# Designing a helical minibinder against a cellobiose PTS IIa component

The site on this target, the cellobiose-specific IIa component of a Pectobacteriaceae phosphotransferase system, is a long helical surface that mixes hydrophobic side chains with polar and charged ones. A binder has to cover the former while leaving the latter with partners or access to water.

Target sequence: MDVETRMIELIVKSGETRSCAMEALRAARRGEWDHVDELLKMAAVALNRAQLIQTGFIGYQSKEKTNLELIVVHAQDHLMNAMLCRELAEEIIELRKDVSGVNMHMR

Starting binder, 63 residues in three helices: SRKDELKEYFESISDEAENAQRETLDEAEEESDDGSEALTAAYQLIDENQDSMAELRREIFDL

Here is the predicted structure of the unmutated complex.
């Protein structure tokens, strides 16, 4: 088990979650609603992977090195930031759907 | 309205959590064996999150 490699993957997947959510927001601004759906699904997949990795760190302690524990805490904070960013993007996307009338189809 | 609620949210948030994250990374960097790829990526993500939050704020206020 390579803790640093898993930490990097957690950080990367958190970033992918945020990036896909932000791209979905931009696609919604352009009215590309099929692309929005695709990007939000990609964000959800990345988020699920990140959450699975985070579960592997629950209760992690390094008796030798405190810097690894600090980095693990930060990787978890990045995941929380990505989740919040995704939630906010989705709220704004829904508001754009309302303004554009798209939600009449999707109820 | 939901739009007003989102605007109020963005007006209420501060840099406190971000500053705390940066301070903790500074501590890890000082005690690091050095050159950690995870640490470098963590710093970069703080900056990217700041940029994303600014974009989200602009989107809601332009809507």

All structures and binding effects described here come from computational models of the complex, not from measurement. Each variant is built on the template, the best design so far, and compared with it. Substitutions are always in the binder.

## 1. S36→E

Loop residue S36 grazes target E4 and I71. With glutamate here, the design ranks far worse and has no reliable docking. Repulsion from target E4 is a plausible cause.

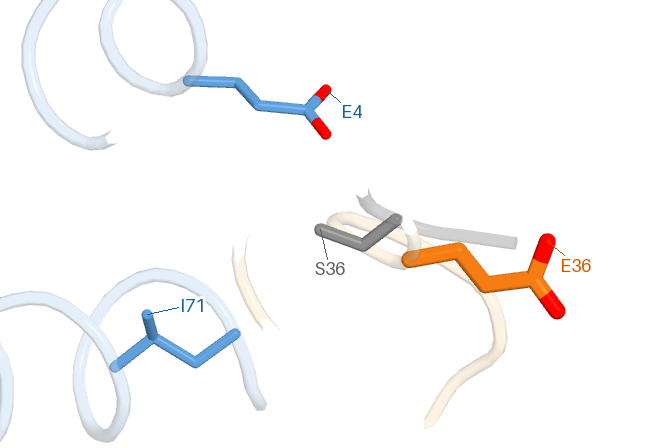
S36→E beside target E4 and I71, with the old side chain gray, the new one orange and target residues blue. The close-ups each come from a single predicted structure, whose polar contacts are dashed; only those that persist from model to model count as bonds in the text.

## 2. A28→L + D33→N + N49→L

A28 in helix 2 rests against target L70, N49 in helix 3 meets target N81, and loop residue D33 has no lasting contact. Predicted binding is much weaker, with no dependable placement. Leucine might crowd position 28 or deprive target N81 of a polar neighbor.

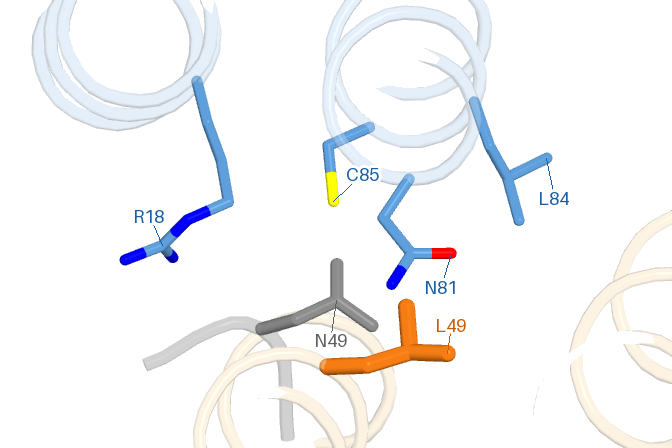
N49→L with target R18, N81, L84 and C85.

## 3. A28→V + S32→V + A38→I

A28 contacts target L70, loop residue S32 brushes target N67, and A38 in helix 3 lies lightly against target E4, I8, I11 and I71. The variant scores far below the template, and its position is uncertain. All three replacements are β-branched and may fit poorly where small residues sat.

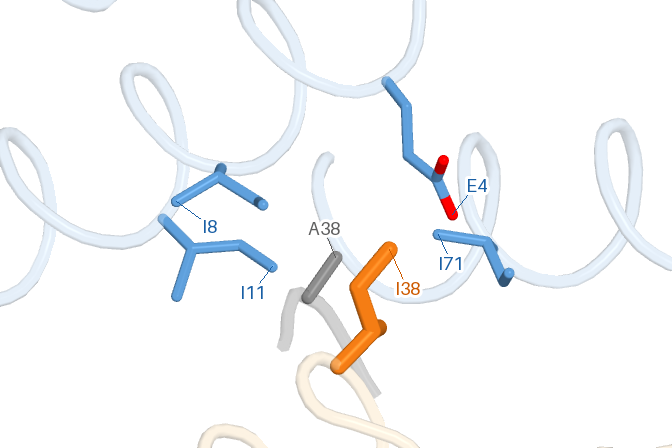
A38→I with target E4, I8, I11 and I71.

## 4. Q21→E + S36→Y + A42→G + E59→N

Q21 hydrogen-bonds to target N81 and, through a backbone bond, H74. A42 has a backbone hydrogen bond with target H78, and S36 skims target E4 and I71. E59 lies against target L25 and I92 and forms salt bridges with R29 and R96.

The combination is computed to be strongly unfavorable and yields no trustworthy complex. Losing the charge at 59 could contribute, as could a helix-loosening glycine.

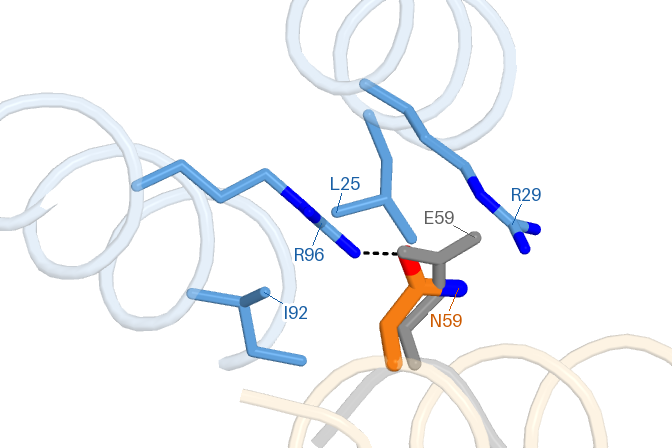
E59→N with target L25, R29, I92 and R96.

## 5. R2→Q + L39→K + L63→H

R2 pairs with target E91 and touches L95. L39 contacts target I71, and terminal L63 covers target L95 and R96. This design ranks far worse and docks unreliably, perhaps because it gives up a charge pair and makes hydrophobic contact positions polar.

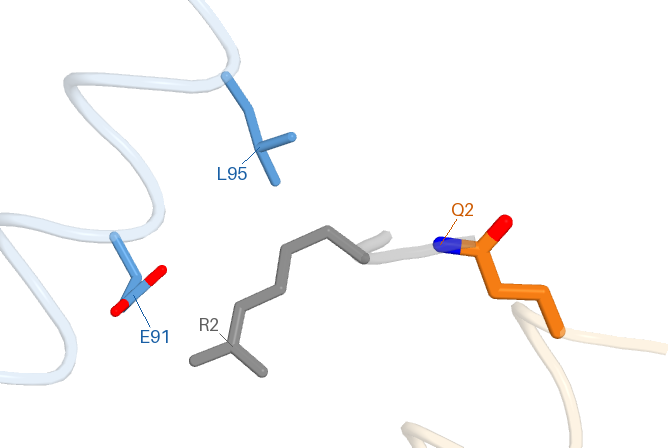
R2→Q laid onto the template's pose, with target E91 and L95.

## 6. Q21→Y + S32→N + L45→H + E55→L

Q21 engages target H74, D77 and N81, while S32 just reaches target N67. L45 sits against target I11 and H78, and E55 touches target M22 and pairs with R26. The variant is predicted to bind far more weakly, with no clear binding mode. Removing the polar groups at 21 and 55 is one possible explanation.

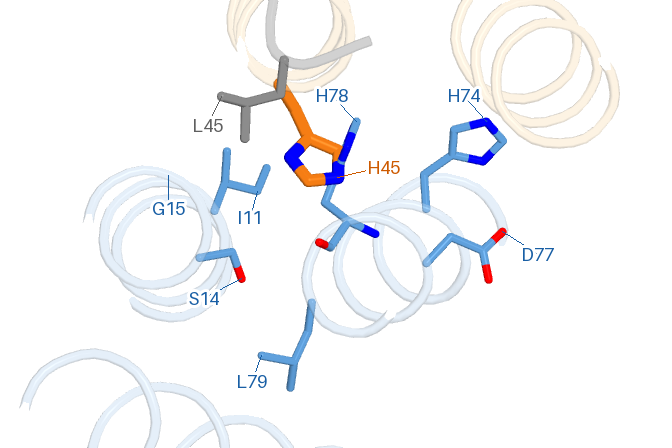
L45→H laid onto the template's pose, with target I11, S14, G15, H74, D77, H78 and L79.

## 7. Y9→T

Y9 in helix 1 lies against target L88. Threonine scores far below it and leaves the docking unresolved. The short side chain probably cannot cover that leucine, and may also support the binder's fold less well.

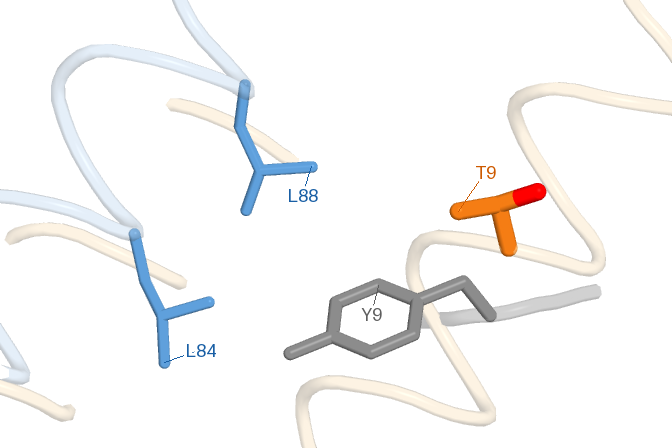
Y9→T with target L84 and L88.

## 8. L25→N + E55→D + I60→L

Binder L25 contacts target H74, E55 meets target M22 and R26, and I60 rests on target I92. The set is computed to be very unfavorable, with no credible placement. Asparagine offers less nonpolar surface and aspartate less reach, though neither effect is isolated.

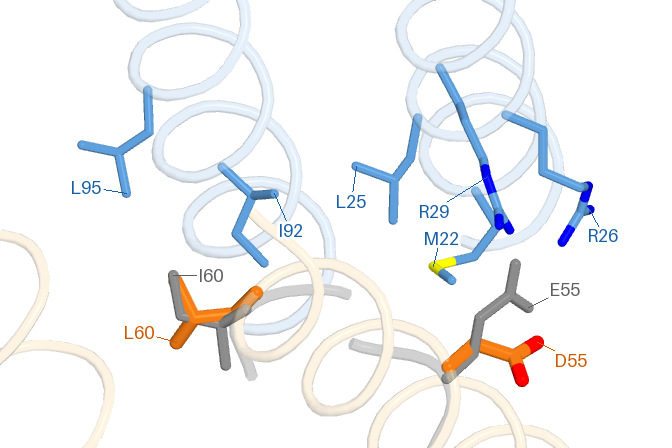
E55→D + I60→L with target M22, L25, R26, R29, I92 and L95.

## 9. D51→A

D51 in helix 3 makes no persistent contact with the target. Alanine ranks better, and this variant becomes the template. A51 also stays clear of the target, so contacts do not explain the gain. Alanine's greater helix propensity may stabilize this contact-rich helix.

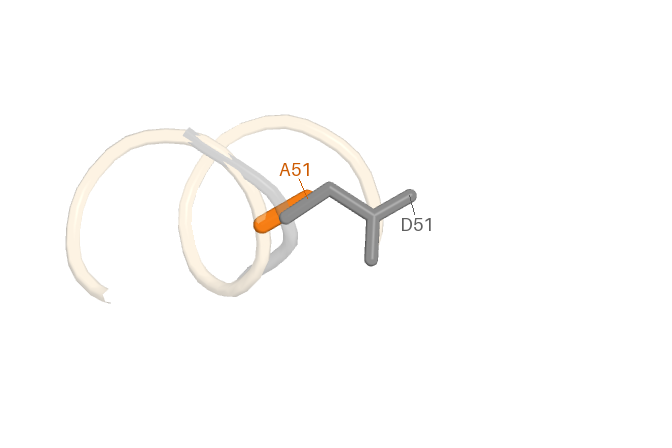
D51→A, with no target residue close enough to draw.

## 10. Y9→D + L45→F + E55→N + L56→V

Y9 touches target L88, L45 meets target I11 and H78, and E55 contacts target M22 and R26. L56 nestles among target M22, C85, L88, A89 and I92. Modelled binding is much weaker, and no convincing complex emerges. Valine may underfill that hydrophobic patch, but the variant also loses the ring at 9 and the charge at 55.

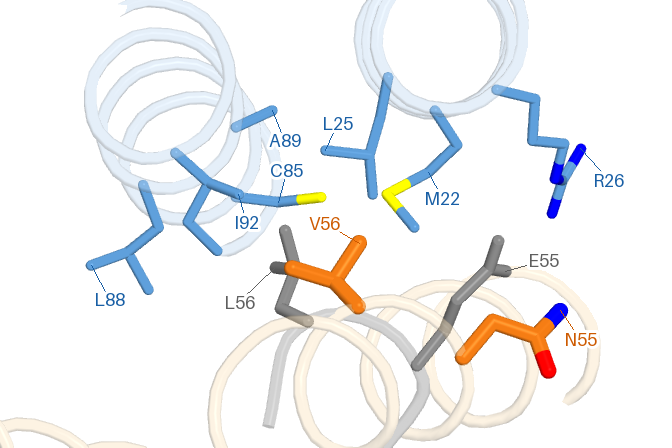
L56→V + E55→N laid onto the template's pose, with target M22, L25, R26, C85, L88, A89 and I92.

## 11. T24→R + E59→A + L63→I

T24 in helix 2 contacts target L70, E59 bridges target R29 and R96, and L63 lies against target L95 and R96. The result scores far below the template.

The binder shifts. R24 pairs with target D77 and I63 additionally reaches target V99, but Q21 and binder L25 no longer rest against target H74. A59 still touches target L25 and I92 without the salt bridges, whose loss may outweigh the new contacts.

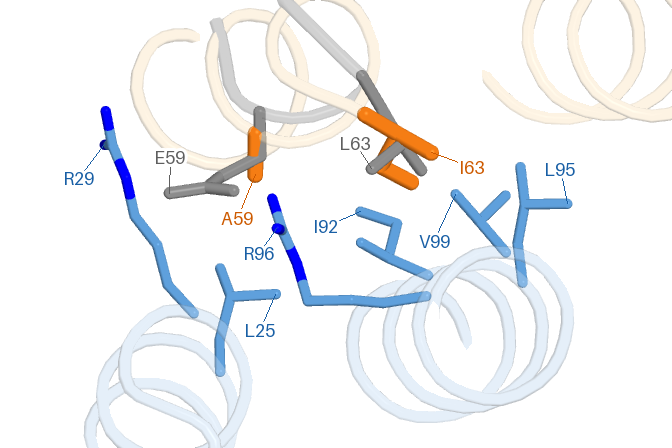
E59→A + L63→I with target L25, R29, I92, L95, R96 and V99.

## 12. R2→V + Y9→F + E31→T + S36→A

R2 contacts target L95 and Y9 target L88, while E31 and S36 graze target N67 and E4, respectively. The design ranks far worse, with uncertain docking. Phenylalanine keeps the ring at 9, so the cost could lie in the missing hydroxyl or in any of the other changes.

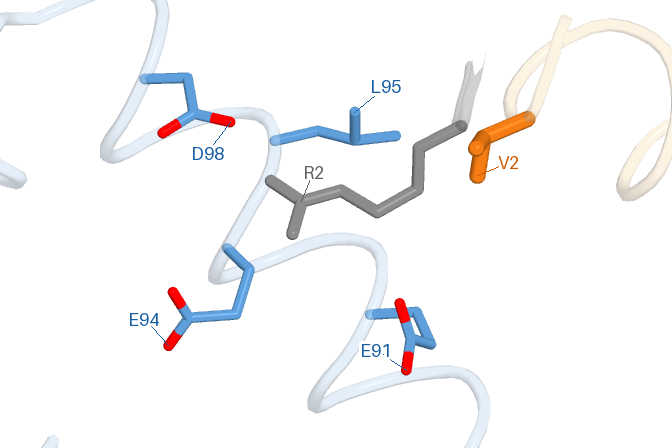
R2→V with target E91, E94, L95 and D98.

## 13. S32→V

In this template, S32 hydrogen-bonds to target N67. Valine is predicted to bind far more weakly. It touches target N67 and I71 but cannot make the side-chain hydrogen bond, and A28 loses contact with target N67 and L70. This loop position appears to suit a small polar residue.

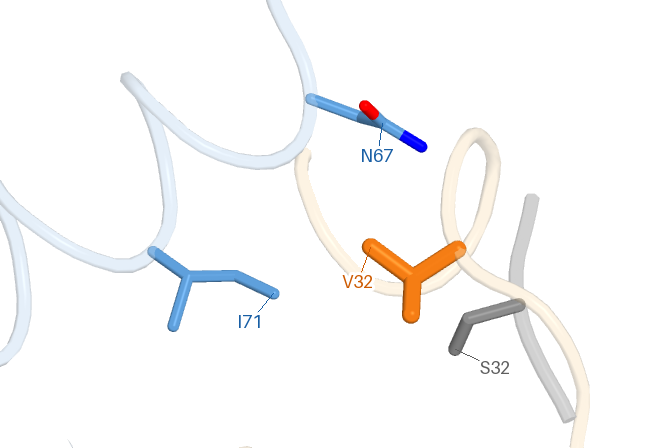
S32→V with target N67 and I71.

## 14. A38→F + A41→L + L45→Y + E48→Q

All four positions lie along helix 3. A38 only skims target M7, I8, I11 and I71, A41 grazes target I11, L45 contacts target I11 and H78, and E48 brushes target R18. The variant scores above the template and replaces it.

F38 spreads across target E4, M7, I8, I11, I71, H74 and A75. L41 meets target I11, Y45 covers target I11, V12 and G15, and Q48 hydrogen-bonds to target R18. S36 gains a hydrogen bond to target E4, while Q21, A28 and L39 lose some contacts. Fuller coverage of the hydrophobic surface probably explains the group's gain.

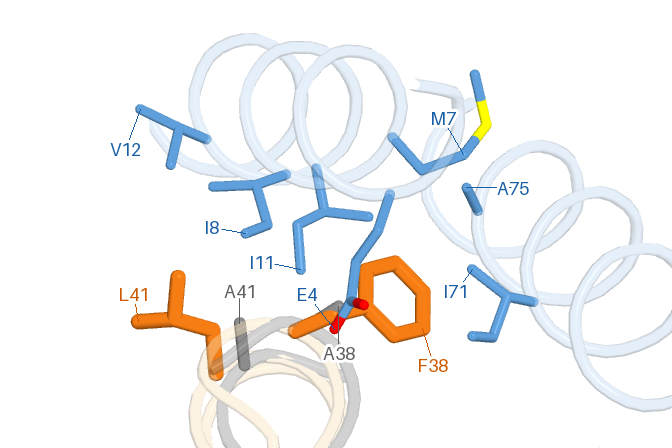
A38→F + A41→L with target E4, M7, I8, I11, V12, I71 and A75.

## 15. T24→R + E31→M + Q48→E

T24 lightly touches target L70, E31 hydrogen-bonds to the backbone of target N67, and Q48 hydrogen-bonds to target R18. These substitutions are computed to be favorable and are carried forward.

M31 lies against target T66 and N67, and the restored E48 forms a salt bridge with target R18. S32 hydrogen-bonds to target N67, while L41 loses its close contact with target I11. R24 finds no stable partner, so the charge pair and the methionine contacts are the likelier contributors.

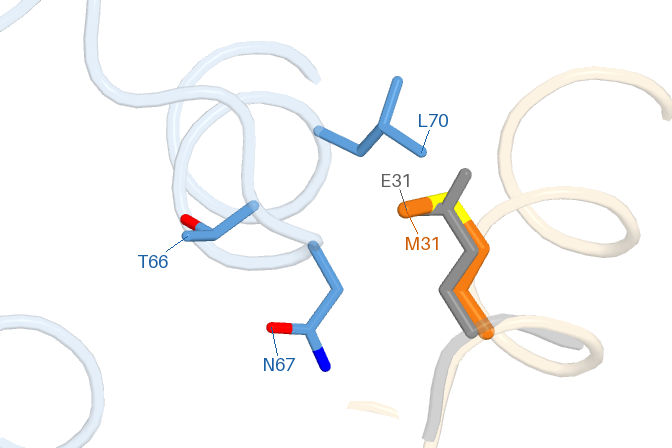
E31→M with target T66, N67 and L70.

## 16. F38→I

F38 spans target E4, M7, I8, I11, I71, H74 and A75. Isoleucine ranks worse. It keeps only target E4, I8 and I71, and S36 loses its hydrogen bond to target E4. New contacts from L39, A42 and Y45 apparently cannot make up for the ring's breadth.

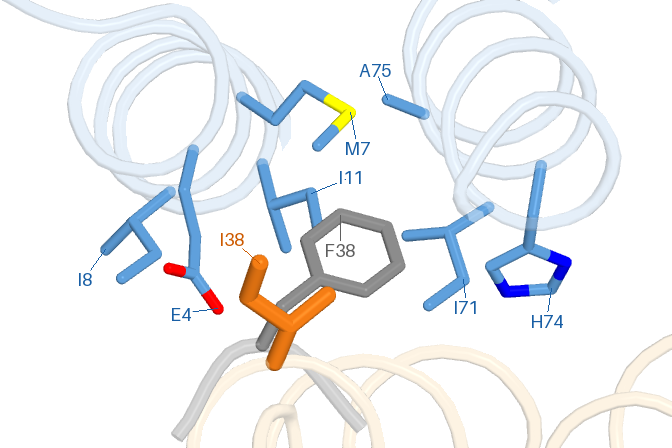
F38→I with target E4, M7, I8, I11, I71, H74 and A75.

## 17. R24→Y + L41→V + E59→K + I60→M

R24 has no lasting contact, L41 grazes target I8, I11 and V12, E59 pairs with target R29 and R96, and I60 touches target I92. Predicted binding is much weaker, without a dependable docking. Lysine between the target arginines would turn attraction into repulsion, making it the leading suspect.

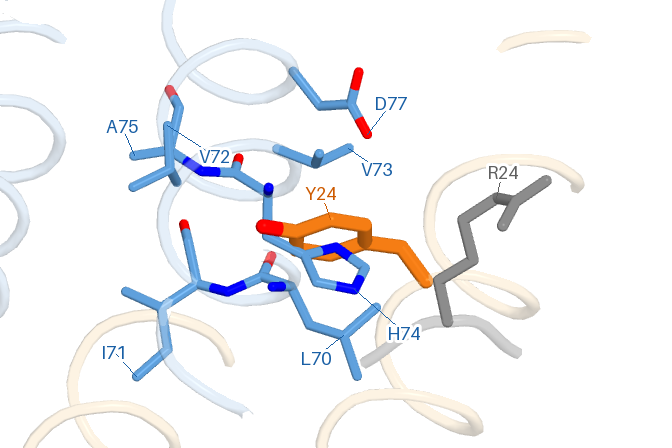
R24→Y laid onto the template's pose, with target L70, I71, V72, V73, H74, A75 and D77.

## 18. E29→R + A42→F + Q50→K

E29 in helix 2 and Q50 in helix 3 do not engage the target, and A42 sits lightly against target I11 and H78. The variant scores below the template.

R29 and K50 remain unengaged. F42 contacts target I11, I71, H74 and H78, and Y45 gains contacts too, but M31, S36 and E37 lose theirs with target N67, E4 and I8, respectively. A second ring near F38 may crowd the interface, although the charge changes could also matter.

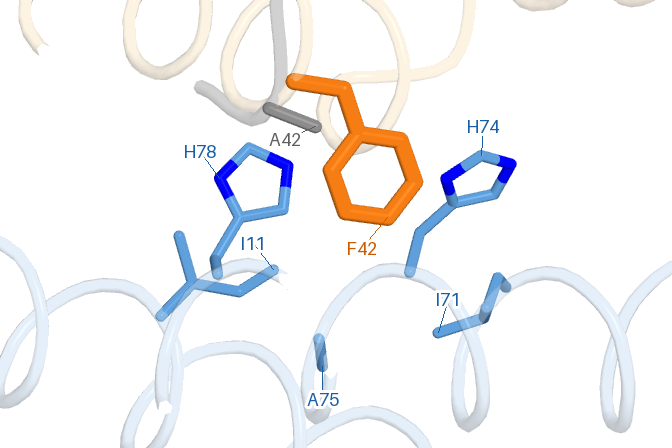
A42→F with target I11, I71, H74, A75 and H78.

## What this target wants from a binder

The best design is variant 15, which carries T24→R + E31→M + A38→F + A41→L + L45→Y + D51→A. It ranks far better than the start, and its interface is predicted with confidence.

Final sequence: SRKDELKEYFESISDEAENAQRERLDEAEEMSDDGSEFLTLAYQYIDENQASMAELRREIFDL

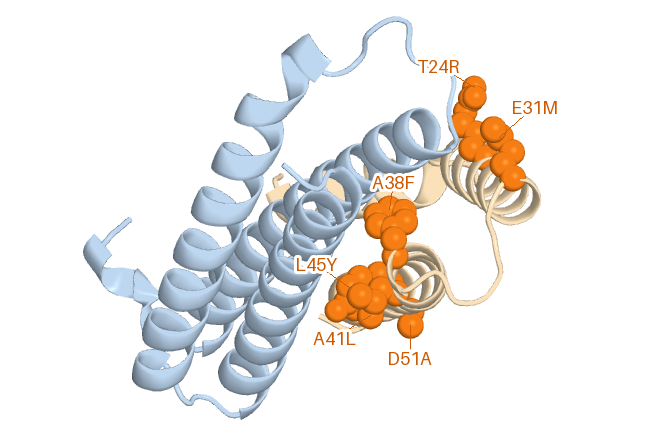
The final complex, with the target pale blue, the binder pale orange and side chains that differ from the start as orange spheres.

The predictions favor a helix 3 that covers two hydrophobic regions. At one end, F38 fills the surface around target M7, I8, I11 and I71 better than isoleucine does, with Y45 nearby on target I11 and V12. At the other, L56 and I60 meet target I92, while Y9, F10 and M53 cover target L88.

The favored design also sets glutamates against the target's arginines: E48 with R18, E55 with R26, and E59 with R29 and R96. Polar Q21, S32 and S36 hydrogen-bond to target N81, N67 and E4, respectively, and alanine is preferred to aspartate at the noncontacting position 51.

The clearest substitutions to avoid, each tested alone, are threonine at 9, valine at 32, glutamate at 36 and isoleucine in place of F38. Evidence from combined changes is less certain, but it argues for keeping E55, E59 and L56 and for leaving positions 28 and 42 small.